The starting design is an 80-residue minibinder that lays two helices against a largely helical face of its target, a cyclic nucleotide-binding domain-containing protein from Chloroflexota.

Target sequence: MIDSIFPLRESELFSGLSSGDLSSIANMCVDSRVGEGAMLFAQGHNAAWLYIVTDGLIALQTSMRAPHAGQPRSTTVALCGRGEIVGWSAMMEPFRYVLSASAWHDCRLIAIDASLLRRSLDSNPLIGFVVMQSLFQVMSRRAHQVTEALVKERQATAARMRTNTDW

Starting design: DDDEDLVELIEEVIEIIEELFKEAIKKRFSNNPKSIPEFFKPFLKFLMVIIELFTNGPDNDTKMEAFKEVLDEFLEILRR

Structure prediction before any mutation:
Amino acid sequence: MIDSIFPLRESELFSGLSSGDLSSIANMCVDSRVGEGAMLFAQGHNAAWLYIVTDGLIALQTSMRAPHAGQPRSTTVALCGRGEIVGWSAMMEPFRYVLSASAWHDCRLIAIDASLLRRSLDSNPLIGFVVMQSLFQVMSRRAHQVTEALVKERQATAARMRTNTDW
Amino acid sequence: DDDEDLVELIEEVIEIIEELFKEAIKKRFSNNPKSIPEFFKPFLKFLMVIIELFTNGPDNDTKMEAFKEVLDEFLEILRR
Repeated sequence: MIDSIFPLRESELFSGLSSGDLSSIANMCVDSRVGEGAMLFAQGHNAAWLYIVTDGLIALQTSMRAPHAGQPRSTTVALCGRGEIVGWSAMMEPFRYVLSASAWHDCRLIAIDASLLRRSLDSNPLIGFVVMQSLFQVMSRRAHQVTEALVKERQATAARMRTNTDW
Repeated sequence: DDDEDLVELIEEVIEIIEELFKEAIKKRFSNNPKSIPEFFKPFLKFLMVIIELFTNGPDNDTKMEAFKEVLDEFLEILRR
């Protein structure tokens, strides 16, 4: 349980809720920390928690590889800071993270029990409506960010290959 | 320009999903208070399709088929 609702109110997911509703959500939250360079969660792993970043930066990453790269490389597709949500795939089947998350700097987070949150949204339609709209906005923005980052990485790879063949 | 065409396709699919989401909101308030996970599952699949397309580079027919499957899942949810 966390001491204040203000980090929830400032978050992109819960900012539209009343103080009473935010207090209810706070009961399913715990403070969390992850040190610079440490992984918060790994792509493909079971997703029981979603997180709000309260301080620091989280890098969302995926493995990419071109046929000519020889080795898989980790590509950063988004940086998430204060008020932003990571790990929202914990809210939906198959409950597995689709990206890895690593701390770019020392981070403070709020960890939210996704099963408790899902049950709360199902039992309270007004809270469910607000959170569902906010979650859609987060997911839509993430799809744009991932697309942009992967296009840039693919273009950078192509440019390196053209340079290598100029001999 | 293949990457510009692919980005344009992805953005068009997002716009269609946004319209389907508006209809799902109306339906949820009128007759079916189902949870968020059911509606957002195909959106998660859509994100995985984006990642796969850039990592493996499938042909245009495969890209269109994958996006069609995602849209069909959204339409199936709306029919309930």

The binder's first helix runs along the target from R154 to F129. Its second helix sets F40, F43, L44 and L47 into a hydrophobic patch that includes target W88, M92, F136 and M139. All structures and outcomes here are inferred from computational predictions, not measured. Each trial alters the parent sequence, meaning the best design so far.

## Trial 1: Positions 29, 53 and 54

F29→I + L53→E + F54→V gives a poorer predicted binder. In the first helix, I29 still meets target F129. In the second, E53 loses a backbone hydrogen bond to target R154, and the small V54 keeps target L150 but no longer reaches V151 or R154. These losses are a plausible cause, although the replacements are not tested separately.

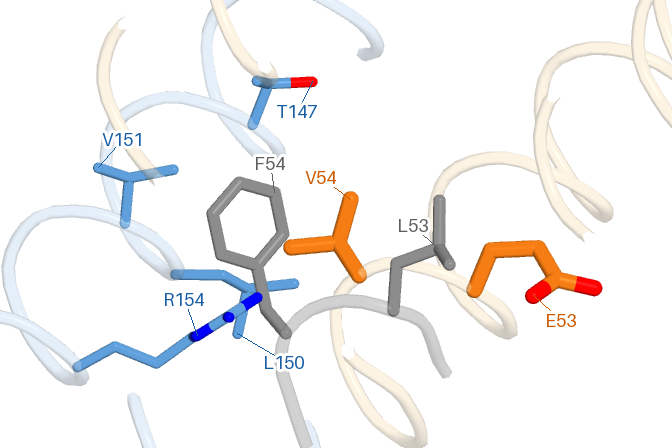
F54→V and L53→E near target L150, V151 and R154, with old side chains in gray, new ones in orange and target residues in blue. Each close-up shows one of several predicted models, with close polar atoms joined by dashes; the text goes by what most predictions agree on, which may be fewer bonds.

## Trial 2: Positions 21, 25 and 44

F21→Y + I25→R + L44→F is expected to hurt. Y21 stays on target F136, and R25 adds a hydrogen bond to target Q133. However, F44 trades target W88 for P94, and binder F29 leaves target F129. The new polar contact may not repay the lost aromatic packing.

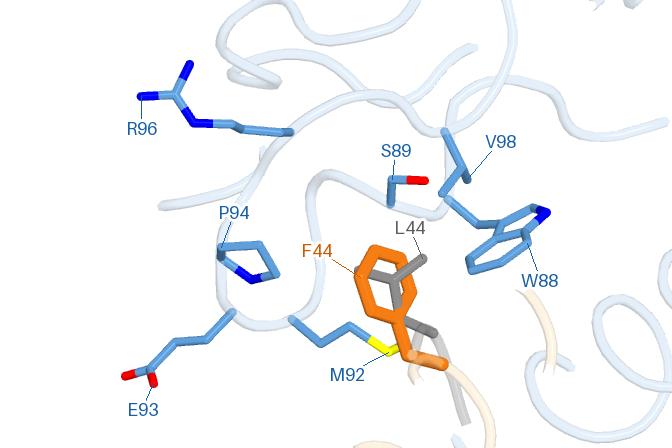
L44→F among target W88, M92, P94 and V98.

## Trial 3: Position 14

I14→L is expected to help, and it enters the parent sequence. Like isoleucine, leucine at this first-helix position rests against target H144, while binder V7 gains contact with target T147. Moving the side-chain branch away from the backbone may let the helix settle more comfortably.

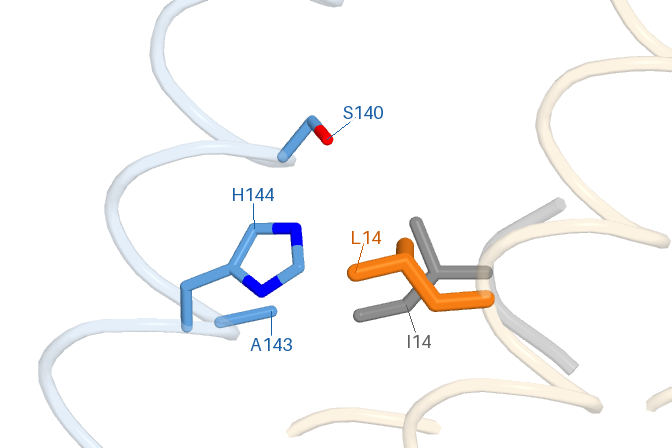
I14→L beside target S140, A143 and H144.

## Trial 4: Position 21

With F21→L, the design is a far poorer predicted binder. The parent's phenylalanine spans target Q133 and F136, whereas leucine reaches only F136. Nearby, binder I17 also loses target F136. A broad aromatic face seems to support this stretch of the first helix.

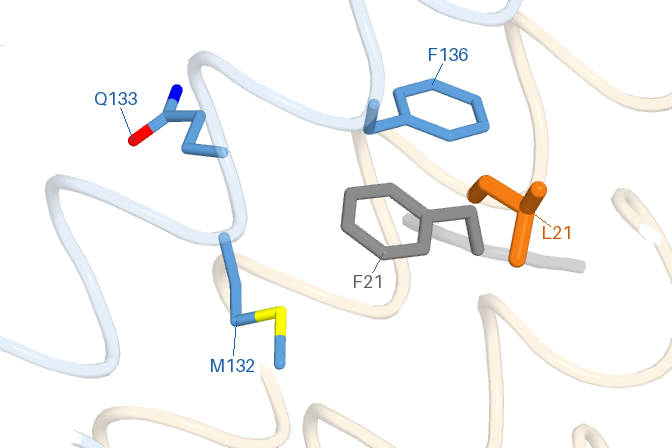
F21→L beside target M132, Q133 and F136.

## Trial 5: Position 43

F43→L is expected to hurt greatly. From the second helix, phenylalanine covers target F136, M139 and S140. Leucine retains only F136, and the binder shifts on the target. Hydrophobicity alone appears insufficient without the ring's reach.

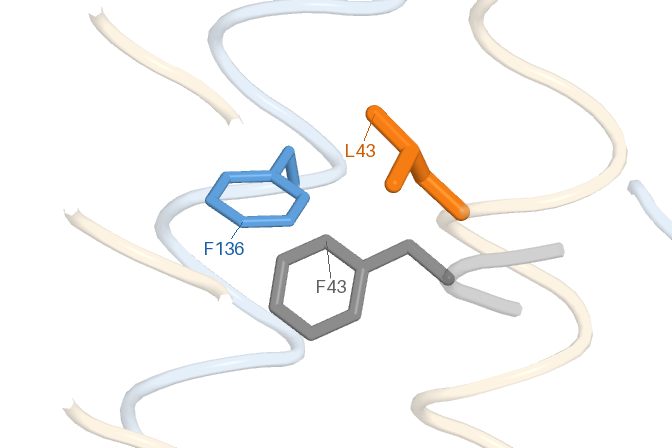
F43→L near target F136, with the old binder laid onto the new pose.

## Trial 6: Position 33

P33→L leaves predicted binding essentially unchanged and is not kept. Neither residue makes a lasting target contact from this early part of the second helix, which probably explains the tolerance.

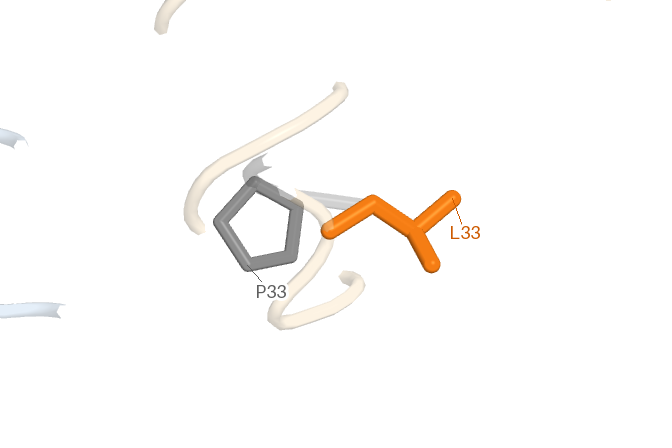
P33→L, with no target residue close enough to draw.

## Trial 7: Position 40

The F40→L variant is a poorer predicted binder. Leucine preserves the second helix's contacts with target M92, M132, L135 and M139, but gives up the ring's contact with F136. The smaller side chain probably fills this hydrophobic site less completely.

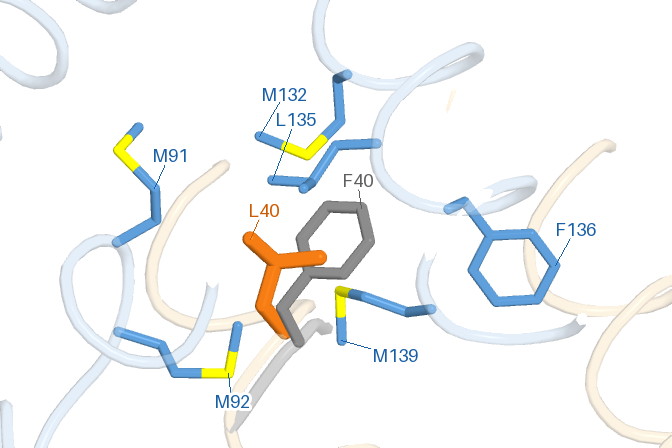
F40→L among target M92, M132, L135, F136 and M139.

## Trial 8: Position 47

L47→K is expected to hurt severely. Leucine lies against target W88 and A143, but the lysine variant cannot be placed reliably, so its contacts are unknown. The cost of burying a charge in this nonpolar patch is a likely explanation.

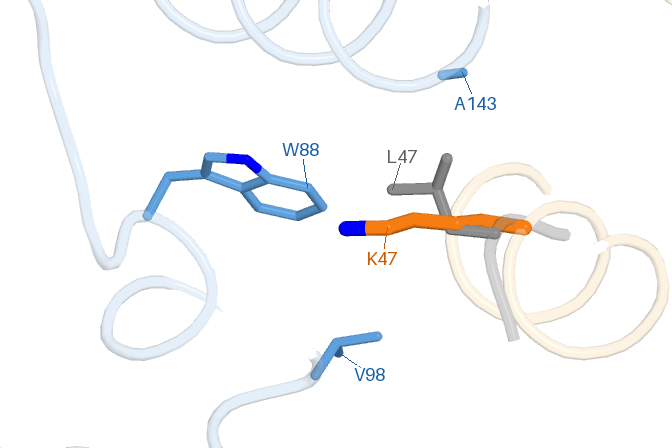
L47→K with target W88, V98 and A143.

## Trial 9: Positions 21, 37 and 55

F21→W + P37→K + T55→V makes a better predicted binder, and all three replacements join L14 in the parent sequence. The larger W21 keeps target Q133 and F136 and extends to M132. Where proline only grazed target M132, K37 lies against it and forms a salt bridge with target D122. V55 meets target M64, as threonine did. Wider aromatic coverage and charge pairing could both contribute, but neither can be credited alone.

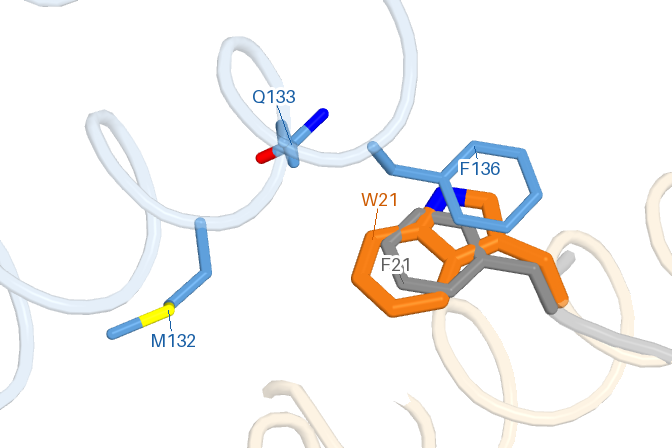
F21→W beside target M132, Q133 and F136.

## Trial 10: Position 44

L44→G is expected to hurt. Leucine sits among target W88, M92 and V98, whereas glycine merely skims W88, M92 and M139. The salt bridge from binder K37 to target D122 also disappears, though binder R28 forms one instead. Removing the side chain probably leaves a gap and may loosen the second helix.

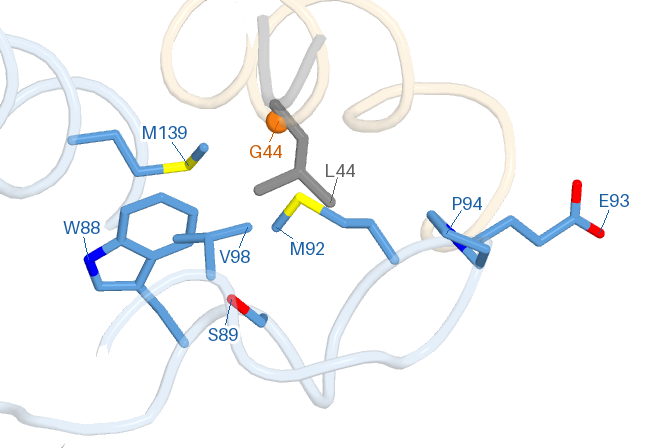
L44→G among target W88, M92, V98 and M139.

## Trial 11: Position 43 in a new background

Repeated in the current parent sequence, F43→L again yields a much poorer predicted binder. Leucine now holds target F136 and M139 but misses S140, and binder K41 loses its salt bridge to target E93. The same outcome in two backgrounds strengthens the case for a ring here.

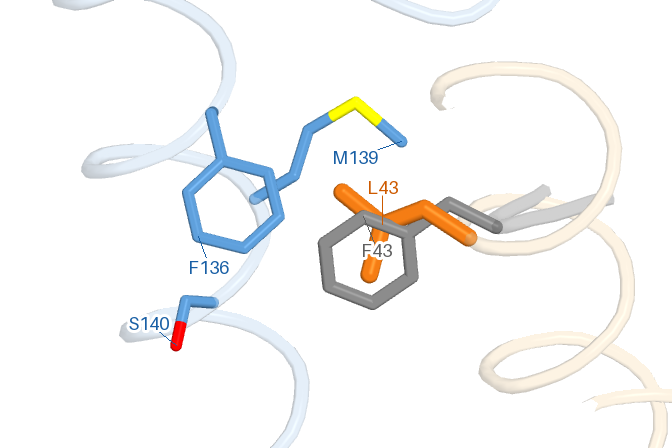
F43→L beside target F136, M139 and S140.

## Trial 12: Positions 6, 14 and 18

Together, L6→F + L14→F + E18→A are expected to hurt greatly. In the parent's first helix, L6 brushes target R154, L14 meets target H144, and E18 lies against target F136 while hydrogen bonding to S140. The variant has no dependable placement. Crowding by the new rings and loss of the hydrogen bond are both possible causes.

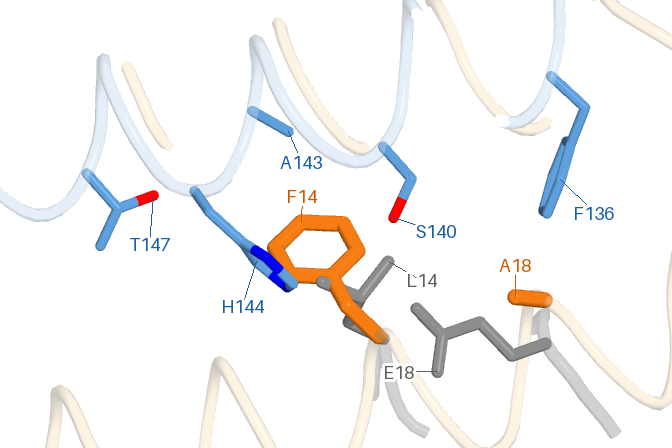
L14→F and E18→A with target F136, S140 and H144.

## Trial 13: Position 17

I17→D produces a far poorer predicted binder. Isoleucine touches target F136, and with aspartate the binder's position becomes uncertain. A short, charged side chain is probably ill suited to that nonpolar ring and may also weaken the first helix.

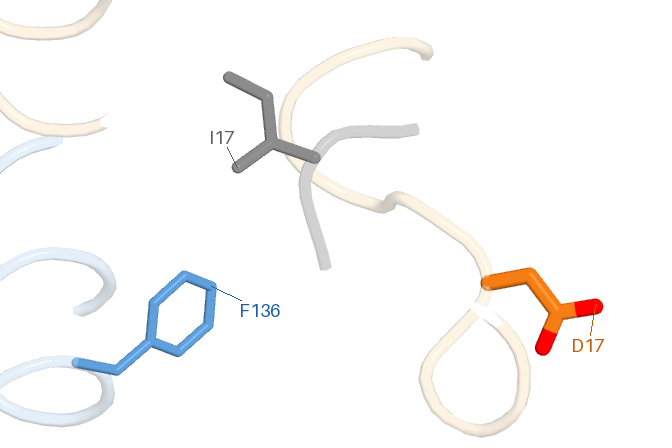
I17→D near target F136, with the variant laid onto the earlier design's pose.

## Trial 14: Position 18

The replacement E18→I is expected to hurt badly. Isoleucine touches target F136 and S140 but cannot make glutamate's hydrogen bond to the serine, and binder W21 loses target M132. This suggests that a polar partner for S140 matters even beside a hydrophobic patch.

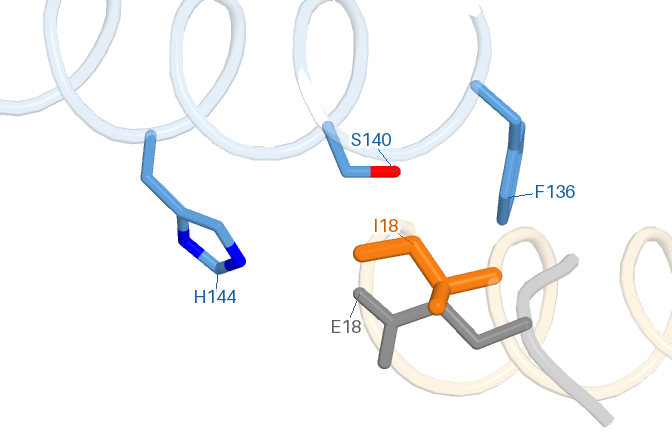
E18→I beside target F136, S140 and H144.

## Trial 15: Positions 21, 41 and 54

After W21→V + K41→Y + F54→D, the design is a much poorer predicted binder. V21 retains only target F136, and Y41 exchanges the salt bridge to target E93 for contact with M92. D54 abandons target L150, V151 and R154 and only grazes target R65. The binder also shifts, and any of these losses could contribute.

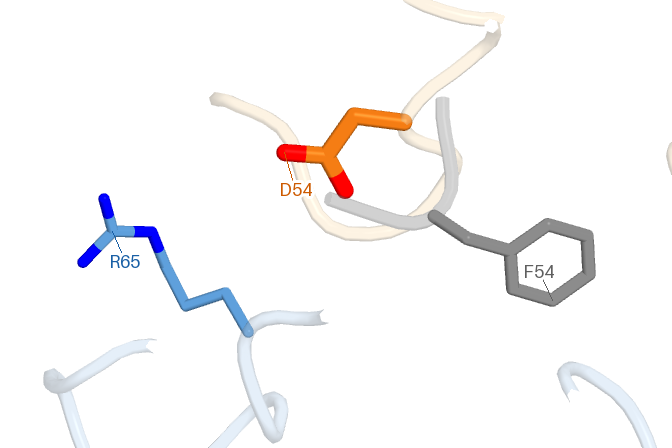
F54→D near target R65, with the old binder laid onto the new pose.

## Trial 16: Positions 37, 44 and 51

K37→H + L44→Y + I51→F is expected to hurt greatly. H37 meets target R118 and replaces the salt bridge to D122 with a hydrogen bond. Y44 leaves target V98 and spreads to S89, E93 and P94, while F51 trades target T62 for V98 and V146. Binder F54 loses target R154. The larger rings may disturb the second helix's fit despite their new contacts, but no single cause is isolated.

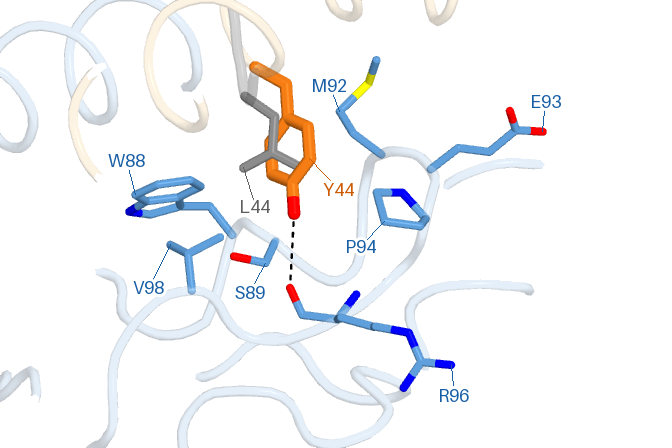
L44→Y among target W88, S89, M92, E93 and P94.

## What the predictions favor

The best design comes from trial 9 and carries I14→L + F21→W + P37→K + T55→V. It is a far better predicted binder than the start, with a confidently modelled interface.

Final design: DDDEDLVELIEEVLEIIEELWKEAIKKRFSNNPKSIKEFFKPFLKFLMVIIELFVNGPDNDTKMEAFKEVLDEFLEILRR

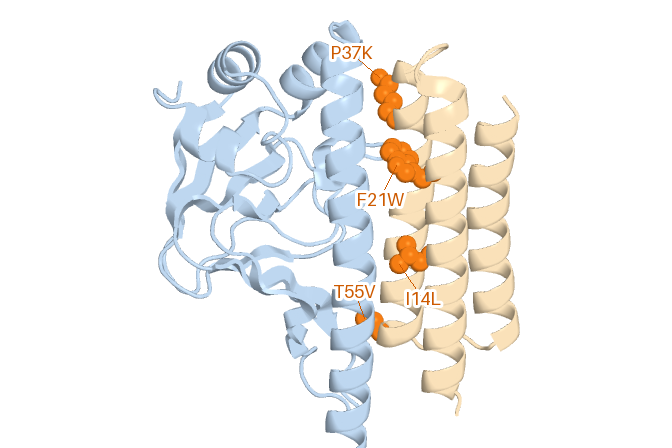
The final complex, with the target pale blue, the binder pale orange and side chains that differ from the start as orange spheres.

The predictions favor aromatic side chains at binder positions 21, 40 and 43, gathered around target F136 and supported by the binder's nonpolar I17. Leucine suits positions 44 and 47 against target W88, and position 14 against target H144. Binder E18 supplies a hydrogen bond to target S140. Binder F54 near target L150, and lysines at 37 and 41 facing target D122 and E93, also appear favorable, though that evidence comes only from combined replacements.

The changes to avoid are shrinking the central aromatics to leucine, placing charge at 17 or 47, making 18 nonpolar and stripping the side chain from 44. Aromatic rings at 44 are more tentatively disfavored, having been tried only alongside other replacements.